# Nanobody variants against a cyanobacterial HNH endonuclease

The target is an HNH endonuclease from Cyanobacteriota, possibly a single domain of it.

Target sequence: MTDETRQEIAKILEKELSLRKVIPARRKGQGFQSFSEFKRTIGSAGTGYAWHHIVGQTTSNLQKFGAPAIHHTGNIVKLEHGKNTIHQEITNFYNSIQPDLTGSDRMTVRQWVGTQSFEEQQDFGIRVIKVIGGTV

Starting nanobody (the binder), numbered sequentially along the chain: QVQLQESGGGLVQPGGSLRLSCAASGLTGGLYVMSWYRQAPGKERELVATTTRGGGFTQYADSVKGRFTISRDNAKNTVSLQMNSLKPEDTAVYYCNLILLTPGGLLDYWGQGTQVTVSS

Structure prediction before any mutation:
Amino acid sequence: MTDETRQEIAKILEKELSLRKVIPARRKGQGFQSFSEFKRTIGSAGTGYAWHHIVGQTTSNLQKFGAPAIHHTGNIVKLEHGKNTIHQEITNFYNSIQPDLTGSDRMTVRQWVGTQSFEEQQDFGIRVIKVIGGTV
Amino acid sequence: QVQLQESGGGLVQPGGSLRLSCAASGLTGGLYVMSWYRQAPGKERELVATTTRGGGFTQYADSVKGRFTISRDNAKNTVSLQMNSLKPEDTAVYYCNLILLTPGGLLDYWGQGTQVTVSS
């Protein structure tokens, strides 16, 4: 189940990357006015899983980009949740300070990526998932 | 620039063990995953084992599960592959791979490989 889910996500992300050159706005999927509405319609991630936003659902991002762009089926993926899982590894990375990546010895990766455009945050978030999920 | 150097390959009898090592130089931190791949003559390169820097994600090919163990020494930026209960089917060149997240994208690094031969 978890390995099949990771493979399916990787296929979706690769397709989205190949289509990125055509139209910047995603035509597939559905946006919602809140994460609660997303979960009501799409369902919960299930026991042992969490919904993960590629472009994070921070207050700043919601203000800058709007809820339907953030709470969008094309911006949310299901990841295994708990200790020693993909979701925990991604969370630990975003909460870390990485001066060689960000140029700051004070900002977390989450704070740093949040200063960027939607497309830049999305590209970065896809790369993070790709590194952890791999092309295994 | 990241460079990878594999070691520990050799000739071993079926049922034997080997420990491969891969030393990464030029790393200063960041998000990366290290993997072992292998390629037998006439076959496609296949994933054997993978692990992240923090160890939060580790995965094995079904064909080696229970026999091979990937491990890390983050202080030396070294990943090892303990291979037990080796079979003739495990004969291949084993490659270390590192995928690094950089500001400009993902960078994919490969070692030159180390030969493992399991012969009766």

All structures and binding outcomes here are computed predictions, and none has been measured experimentally.

## 1. Tyr32Ile

Tyr32, in the binder's CDR1, only grazes the target's Val131. With isoleucine there, the variant is predicted to bind more weakly, and the starting design remains the current lead.

No reliable pose emerges. So faint an original contact hardly explains the loss, and the tyrosine may instead support the binder's own loops.

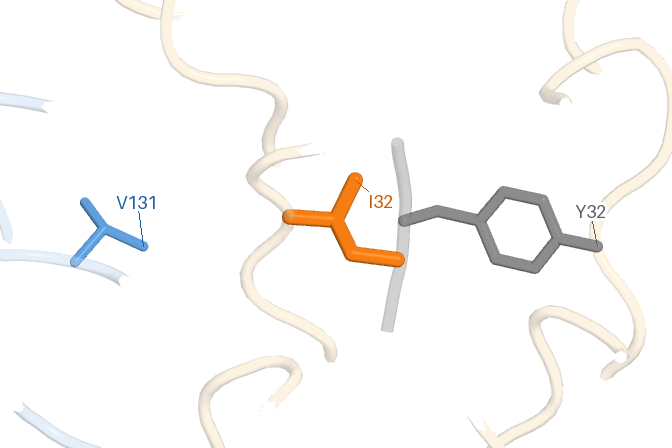
Tyr32Ile beside target Val131, with the old side chain gray, the new one orange and target residues blue. Throughout, dashed lines are the polar contacts of just the one model drawn; the text counts only contacts that most of the models share.

## 2. Gly56Phe, Gly104Ser and Gly105Ala

In CDR2, Gly56 makes a backbone hydrogen bond to the target's Glu89. In CDR3, Gly104 and Gly105 brush target Arg127. The variant comes out ahead in the prediction and becomes the current lead.

Phe56 keeps the hydrogen bond and packs against target Gln88, Glu89 and Asn92, while Ser104 and Ala105 stay marginal. The ring plausibly covers surface that glycine left bare, though the three edits cannot be judged separately.

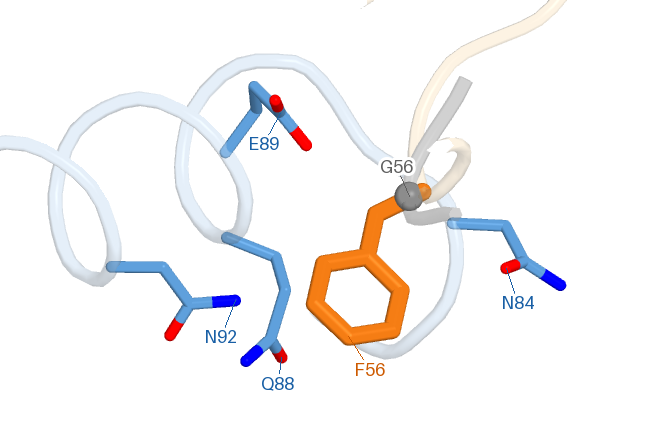
Gly56Phe with target Asn84, Gln88, Glu89 and Asn92.

## 3. Phe57Met

The binder's Phe57, in CDR2, rests on target Ile86, Ile132 and Gly133. Methionine leaves computed binding about level, so the current lead stands.

Met57 retains only Ile86, which suggests that the ring's wider reach contributes little.

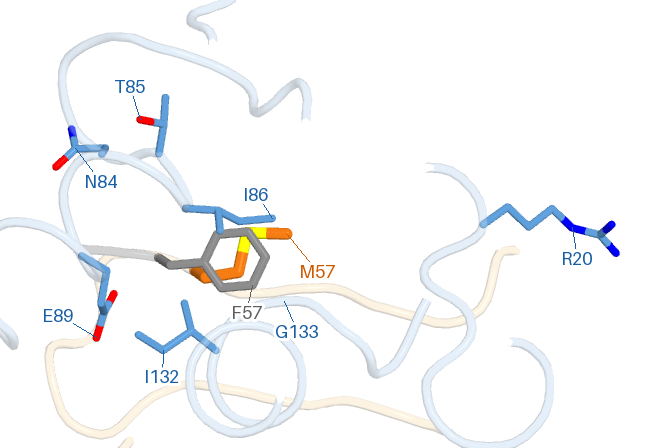
Phe57Met with nearby target residues, including Ile86, Ile132 and Gly133.

## 4. Val33Ala

Val33, in CDR1, packs against the target's Val131. Predicted affinity is higher with alanine, and the edit is carried forward.

Ala33 makes only light contact with Val131, so added packing is not the explanation. Removing a branched side chain may relieve crowding beside the target's helix.

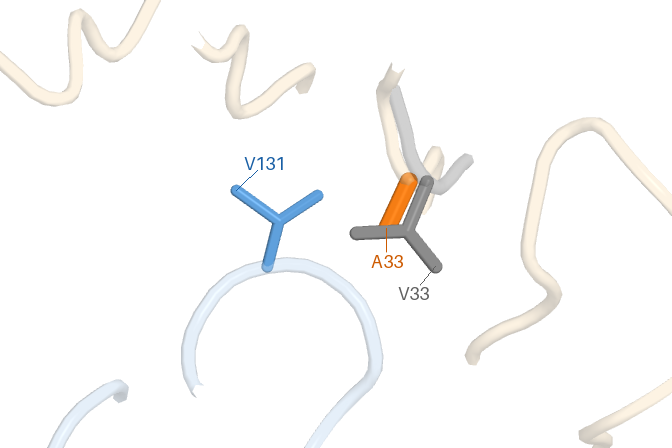
Val33Ala beside target Val131.

## 5. Thr102Gln and Leu106Asp

Both edits fall in CDR3. Thr102 skims target Leu101, Phe124 and Arg127, while Leu106 lies against target Arg127, Lys130 and Val131. Computed binding goes down sharply, and neither edit is kept.

The variant has no dependable pose. Aspartate might seem suited to arginine and lysine, but leucine probably uses their nonpolar stems, along with Val131, where a charge would be costly to bury. Gln102 could also be responsible.

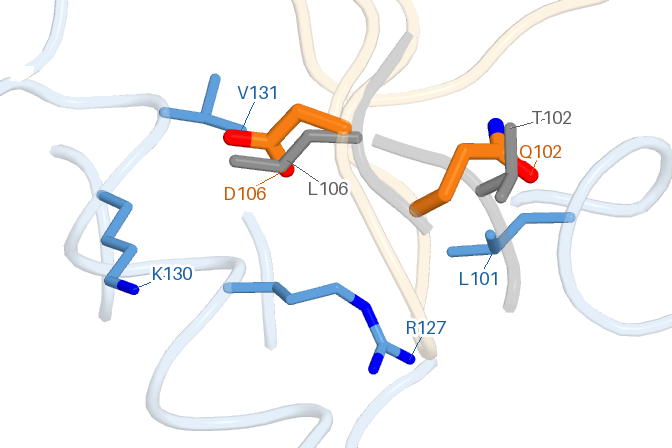
Leu106Asp and Thr102Gln, laid onto the earlier design's pose, with target Leu101, Arg127, Lys130 and Val131.

## 6. Gly30Val and Ala33Gly

In CDR1, the backbone of Gly30 hydrogen-bonds to target Gln98, and Ala33 grazes target Val131. Predicted affinity is essentially unchanged, as is the current lead.

Val30 trades the hydrogen bond for packing on target Gln98 and Asp100, and Gly33 still grazes Val131. The pose shifts, and binder Thr102 gains a backbone bond to target Arg127. Binder Thr28, Leu31 and Phe56 lose target Asp100, Val128 and Gln88, respectively. Gains and losses appear to cancel.

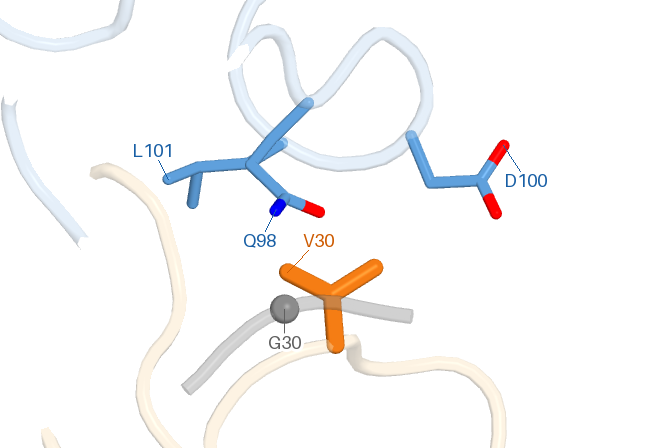
Gly30Val with target Gln98, Asp100 and Leu101.

## 7. Leu31Ile and Phe57Val

Leu31, in CDR1, sits on a hydrophobic patch of target Phe93, Val128, Val131 and Ile132. Binder Phe57 packs on target Ile86. The variant comes out about even in the prediction and is set aside.

Ile31 touches target Phe93 and Gln98, and Val57 meets target Glu89. The hydrogen bonds from binder Thr28, Gly30 and Phe56 disappear. The contacts do not explain why so much loss is tolerated.

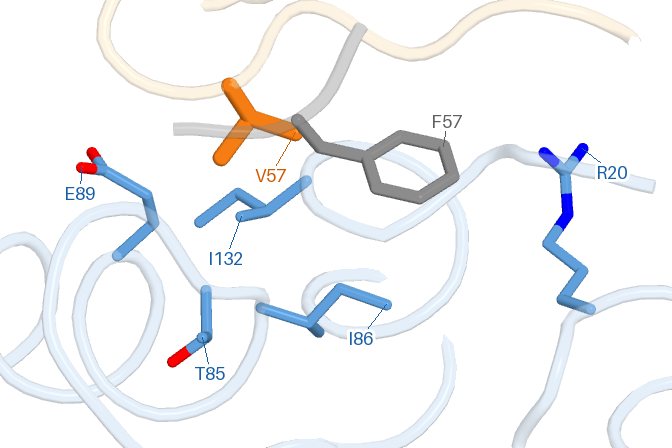
Phe57Val with nearby target residues, including Ile86, Glu89 and Ile132.

## 8. Leu101Ile and Pro103Tyr

The binder's Leu101, in CDR3, packs on target Phe93, Phe124, Arg127 and Val131. Pro103 rests on the target's own Leu101 and makes a backbone hydrogen bond to Arg127. Computed binding holds roughly steady, and the current lead stays.

In a shifted pose, Ile101 contacts target Phe124, Arg127 and Val128. Tyr103 packs on target Trp112 and keeps the backbone bond, and binder Phe57 reaches target Gly133. One set of largely nonpolar contacts seems to replace an equivalent one.

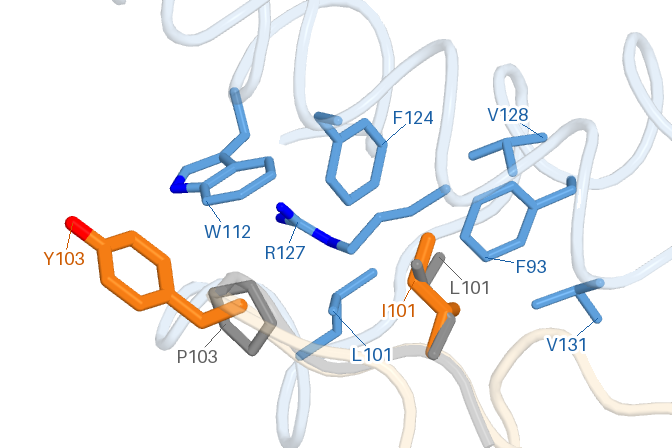
Leu101Ile and Pro103Tyr with target residues including Trp112, Phe124, Arg127 and Val128.

## 9. Phe57Tyr

This edit adds a hydroxyl to binder Phe57, which lies against target Ile86. The variant is predicted to bind about as tightly as the current lead and is not adopted.

Tyr57 covers target Thr85, Ile86 and Ile132, and binder Phe56 picks up target Asn92. As with methionine, changing the contact area matters little, suggesting a permissive position.

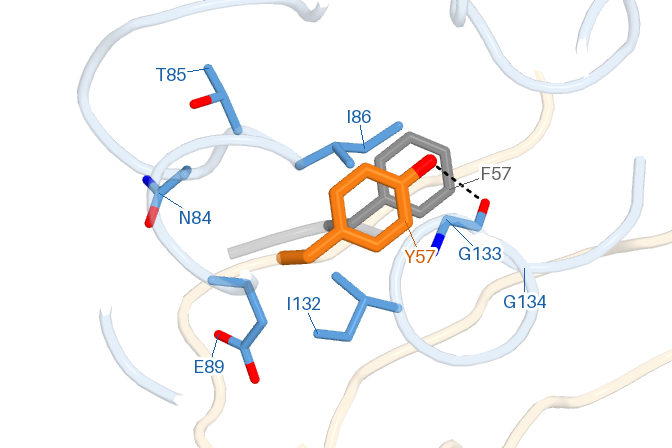
Phe57Tyr with nearby target residues, including Thr85, Ile86 and Ile132.

## 10. Ile99Leu

Ile99, in CDR3, makes only glancing contact with target Val131. The leucine variant is a better predicted binder and takes over as the current lead.

Leu99 lightly touches target Lys130 and Val131. Elsewhere, binder Phe57 gains packing on target Gly133, and Thr102 gains a backbone hydrogen bond to target Arg127. Moving the side chain's branch away from the backbone may help CDR3 settle against the helix.

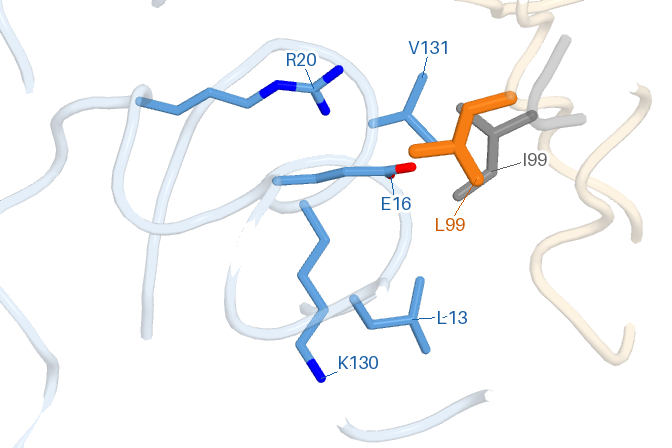
Ile99Leu with nearby target residues, including Lys130 and Val131.

## 11. Leu101Met and Ser104Trp

In CDR3, Leu101 contacts target Phe93, Phe124 and Arg127, and Ser104 brushes Arg127. The variant comes out far behind in the prediction, and both edits are dropped.

Met101 packs on target Phe124, Arg127 and Val128, while Trp104 adds bulk but hardly any contact. The pose shifts. Binder Ala33 gains packing on target Val131 and Phe57 a backbone bond to target Glu89, but binder Thr28, Gly30 and Thr102 lose their hydrogen bonds. Either the longer methionine or the large tryptophan could be displacing the loop.

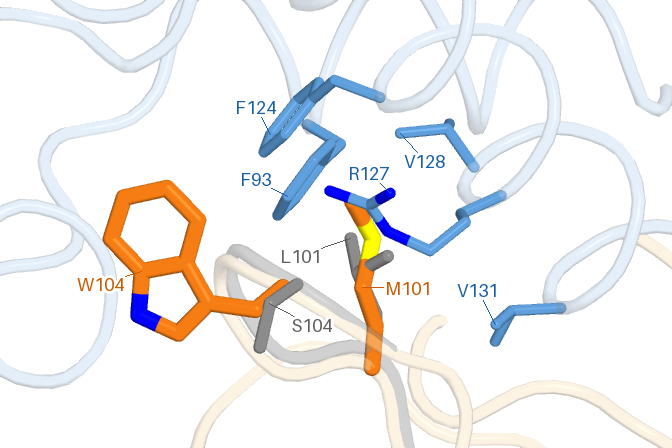
Leu101Met and Ser104Trp with target Phe93, Phe124, Arg127, Val128 and Val131.

## 12. Leu101Val

Binder Leu101, lying on target Phe93, Phe124 and Arg127, is now shortened to valine. Computed binding goes up, making this the current lead.

Val101 packs on target Phe124, Val128 and Val131, though binder Leu31 loses Val131. A compact side chain may nest better against this helix. Reaching Val128 cannot be the whole reason, since the isoleucine and methionine variants do so too, although each carries another edit.

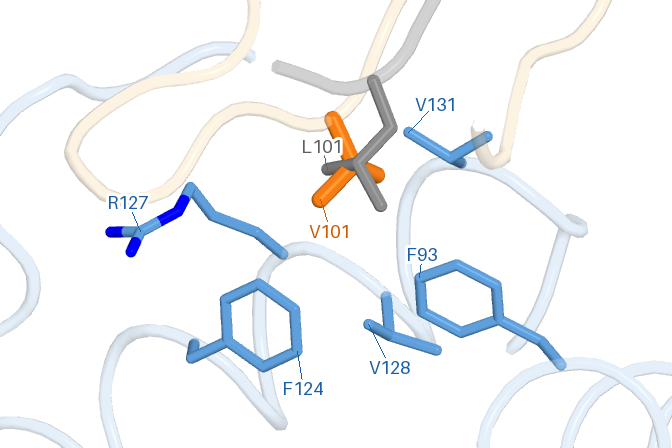
Leu101Val with target Phe93, Phe124, Arg127, Val128 and Val131.

## 13. Phe56Leu

Binder Phe56 spreads over target Asn84, Thr85, Gln88 and Glu89, with a backbone hydrogen bond to Glu89. Predicted affinity is much lower with leucine, so phenylalanine stays.

Leu56 keeps Gln88, Glu89 and the bond but loses Asn84 and Thr85, and binder Phe57 leaves target Gly133. New contacts from binder Thr28, Leu31 and Arg53 do not compensate. This single edit suggests that the site needs a broad, flat ring and that hydrophobicity alone is insufficient.

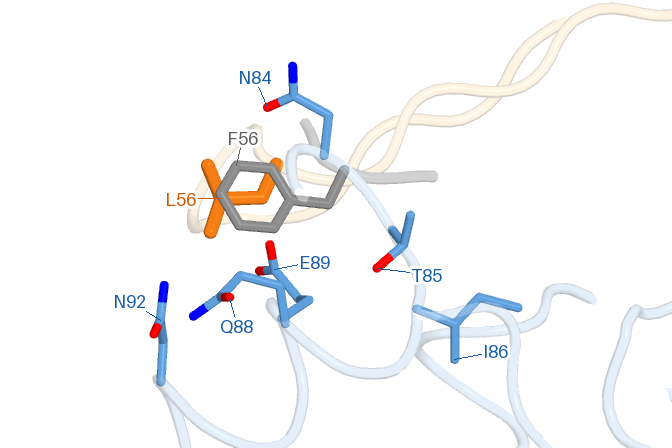
Phe56Leu with target residues including Asn84, Thr85, Gln88 and Glu89.

## 14. Gly54Ser

Gly54, in CDR2, hydrogen-bonds through its backbone to target Glu89. The serine variant is a poorer predicted binder, leaving the current lead in place.

Ser54 both hydrogen-bonds to Glu89 and packs on it, but the pose shifts and binder Phe56 loses its backbone bond to that residue. Glycine probably permits a tight turn around the glutamate that even a small side chain disturbs.

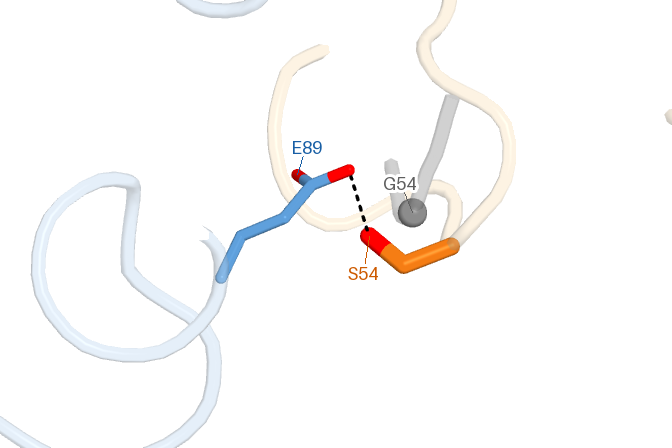
Gly54Ser beside target Glu89.

## 15. Thr52Ser and Arg53Ser

In CDR2, Thr52 hydrogen-bonds to target Glu89 and packs on target Ile132, while Arg53 only skims target Glu89 and Gln98. The variant is predicted to bind more tightly and becomes the current lead.

Ser52 preserves both of threonine's interactions, and Ser53 grazes Glu89. Binder Leu31 gains packing on target Glu89 and Val131. Less bulk may let CDR1 sit closer, though neither edit can be credited alone.

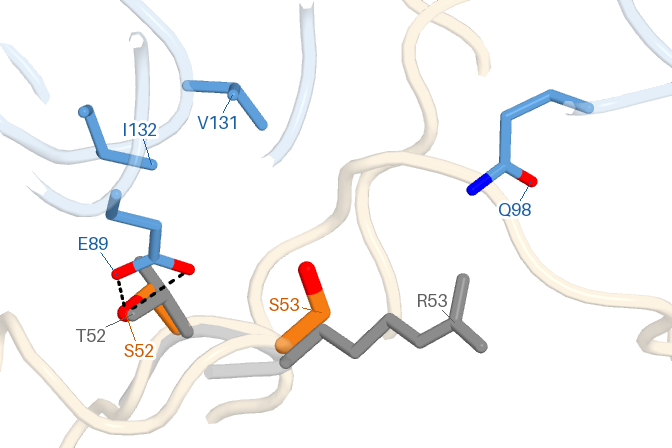
Thr52Ser and Arg53Ser with target Glu89, Gln98, Val131 and Ile132.

## 16. Gly54His, Phe57Leu and Ala105Asp

Binder Gly54 has its backbone bond to target Glu89, Phe57 rests on target Ile86, Ile132 and Gly133, and Ala105 brushes target Arg127. Computed binding goes down steeply, and all three edits are discarded.

His54 packs on Glu89 without the hydrogen bond, Leu57 contacts target Thr85, Ile86 and Glu89, and Asp105 still only brushes Arg127. As the pose shifts, binder Leu31, Ser52 and Phe56 lose packing on target Glu89, Ile132 and Thr85, respectively. Given the serine result at position 54, histidine is a likely cause, but it is not isolated.

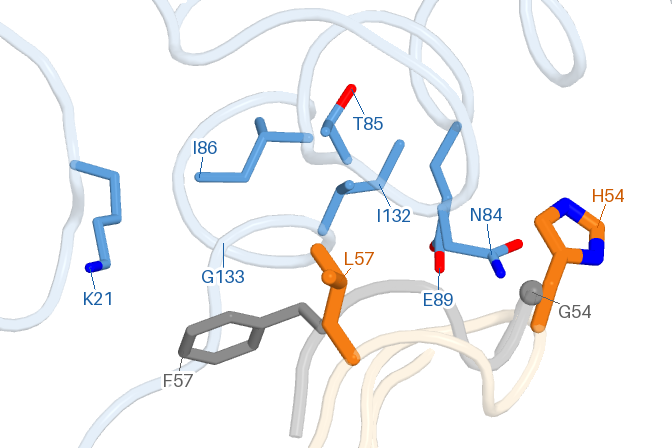
Phe57Leu and Gly54His with target residues including Thr85, Ile86, Glu89 and Ile132.

## What this target wants from a binder

The best design is variant 15, which is predicted to bind far more tightly than the start and has a confidently modelled interface. It carries Val33Ala, Thr52Ser, Arg53Ser, Gly56Phe, Ile99Leu, Leu101Val, Gly104Ser and Gly105Ala.

Final sequence: QVQLQESGGGLVQPGGSLRLSCAASGLTGGLYAMSWYRQAPGKERELVATTSSGGFFTQYADSVKGRFTISRDNAKNTVSLQMNSLKPEDTAVYYCNLLLVTPSALLDYWGQGTQVTVSS

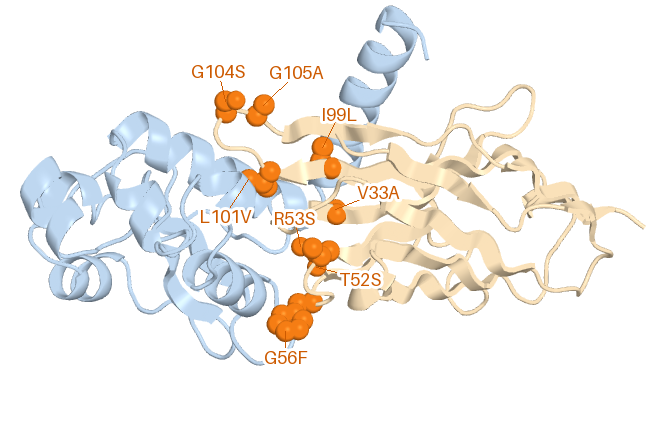
The whole final complex, with the target pale blue, the binder pale orange and side chains that differ from the start as orange spheres.

Around target Glu89, the predictions favor a close-fitting CDR2, with a small hydroxyl side chain at position 52, glycine at 54 and phenylalanine at 56, all hydrogen-bonding to the glutamate. Binder position 57 is more forgiving, accepting methionine or tyrosine.

On the target's hydrophobic face, formed by Phe93, Phe124, Val128, Val131 and Ile132, they favor modest nonpolar side chains: binder Leu31, Ala33, Leu99 and Val101, with Leu106 alongside. The backbones of binder Thr102 and Pro103 bond to target Arg127. The CDR1 bonds to target Gln98 and Asp100 appear dispensable. Framework Arg45 and Trp110 also pack on the target's helix around Ile9, but their value is untested.

The predictions argue against a side chain at binder position 54, leucine at 56 and isoleucine in place of Tyr32. Less certainly, because those edits come with others, they disfavor aspartate at 105 or 106 and extra bulk at 101, 102 or 104.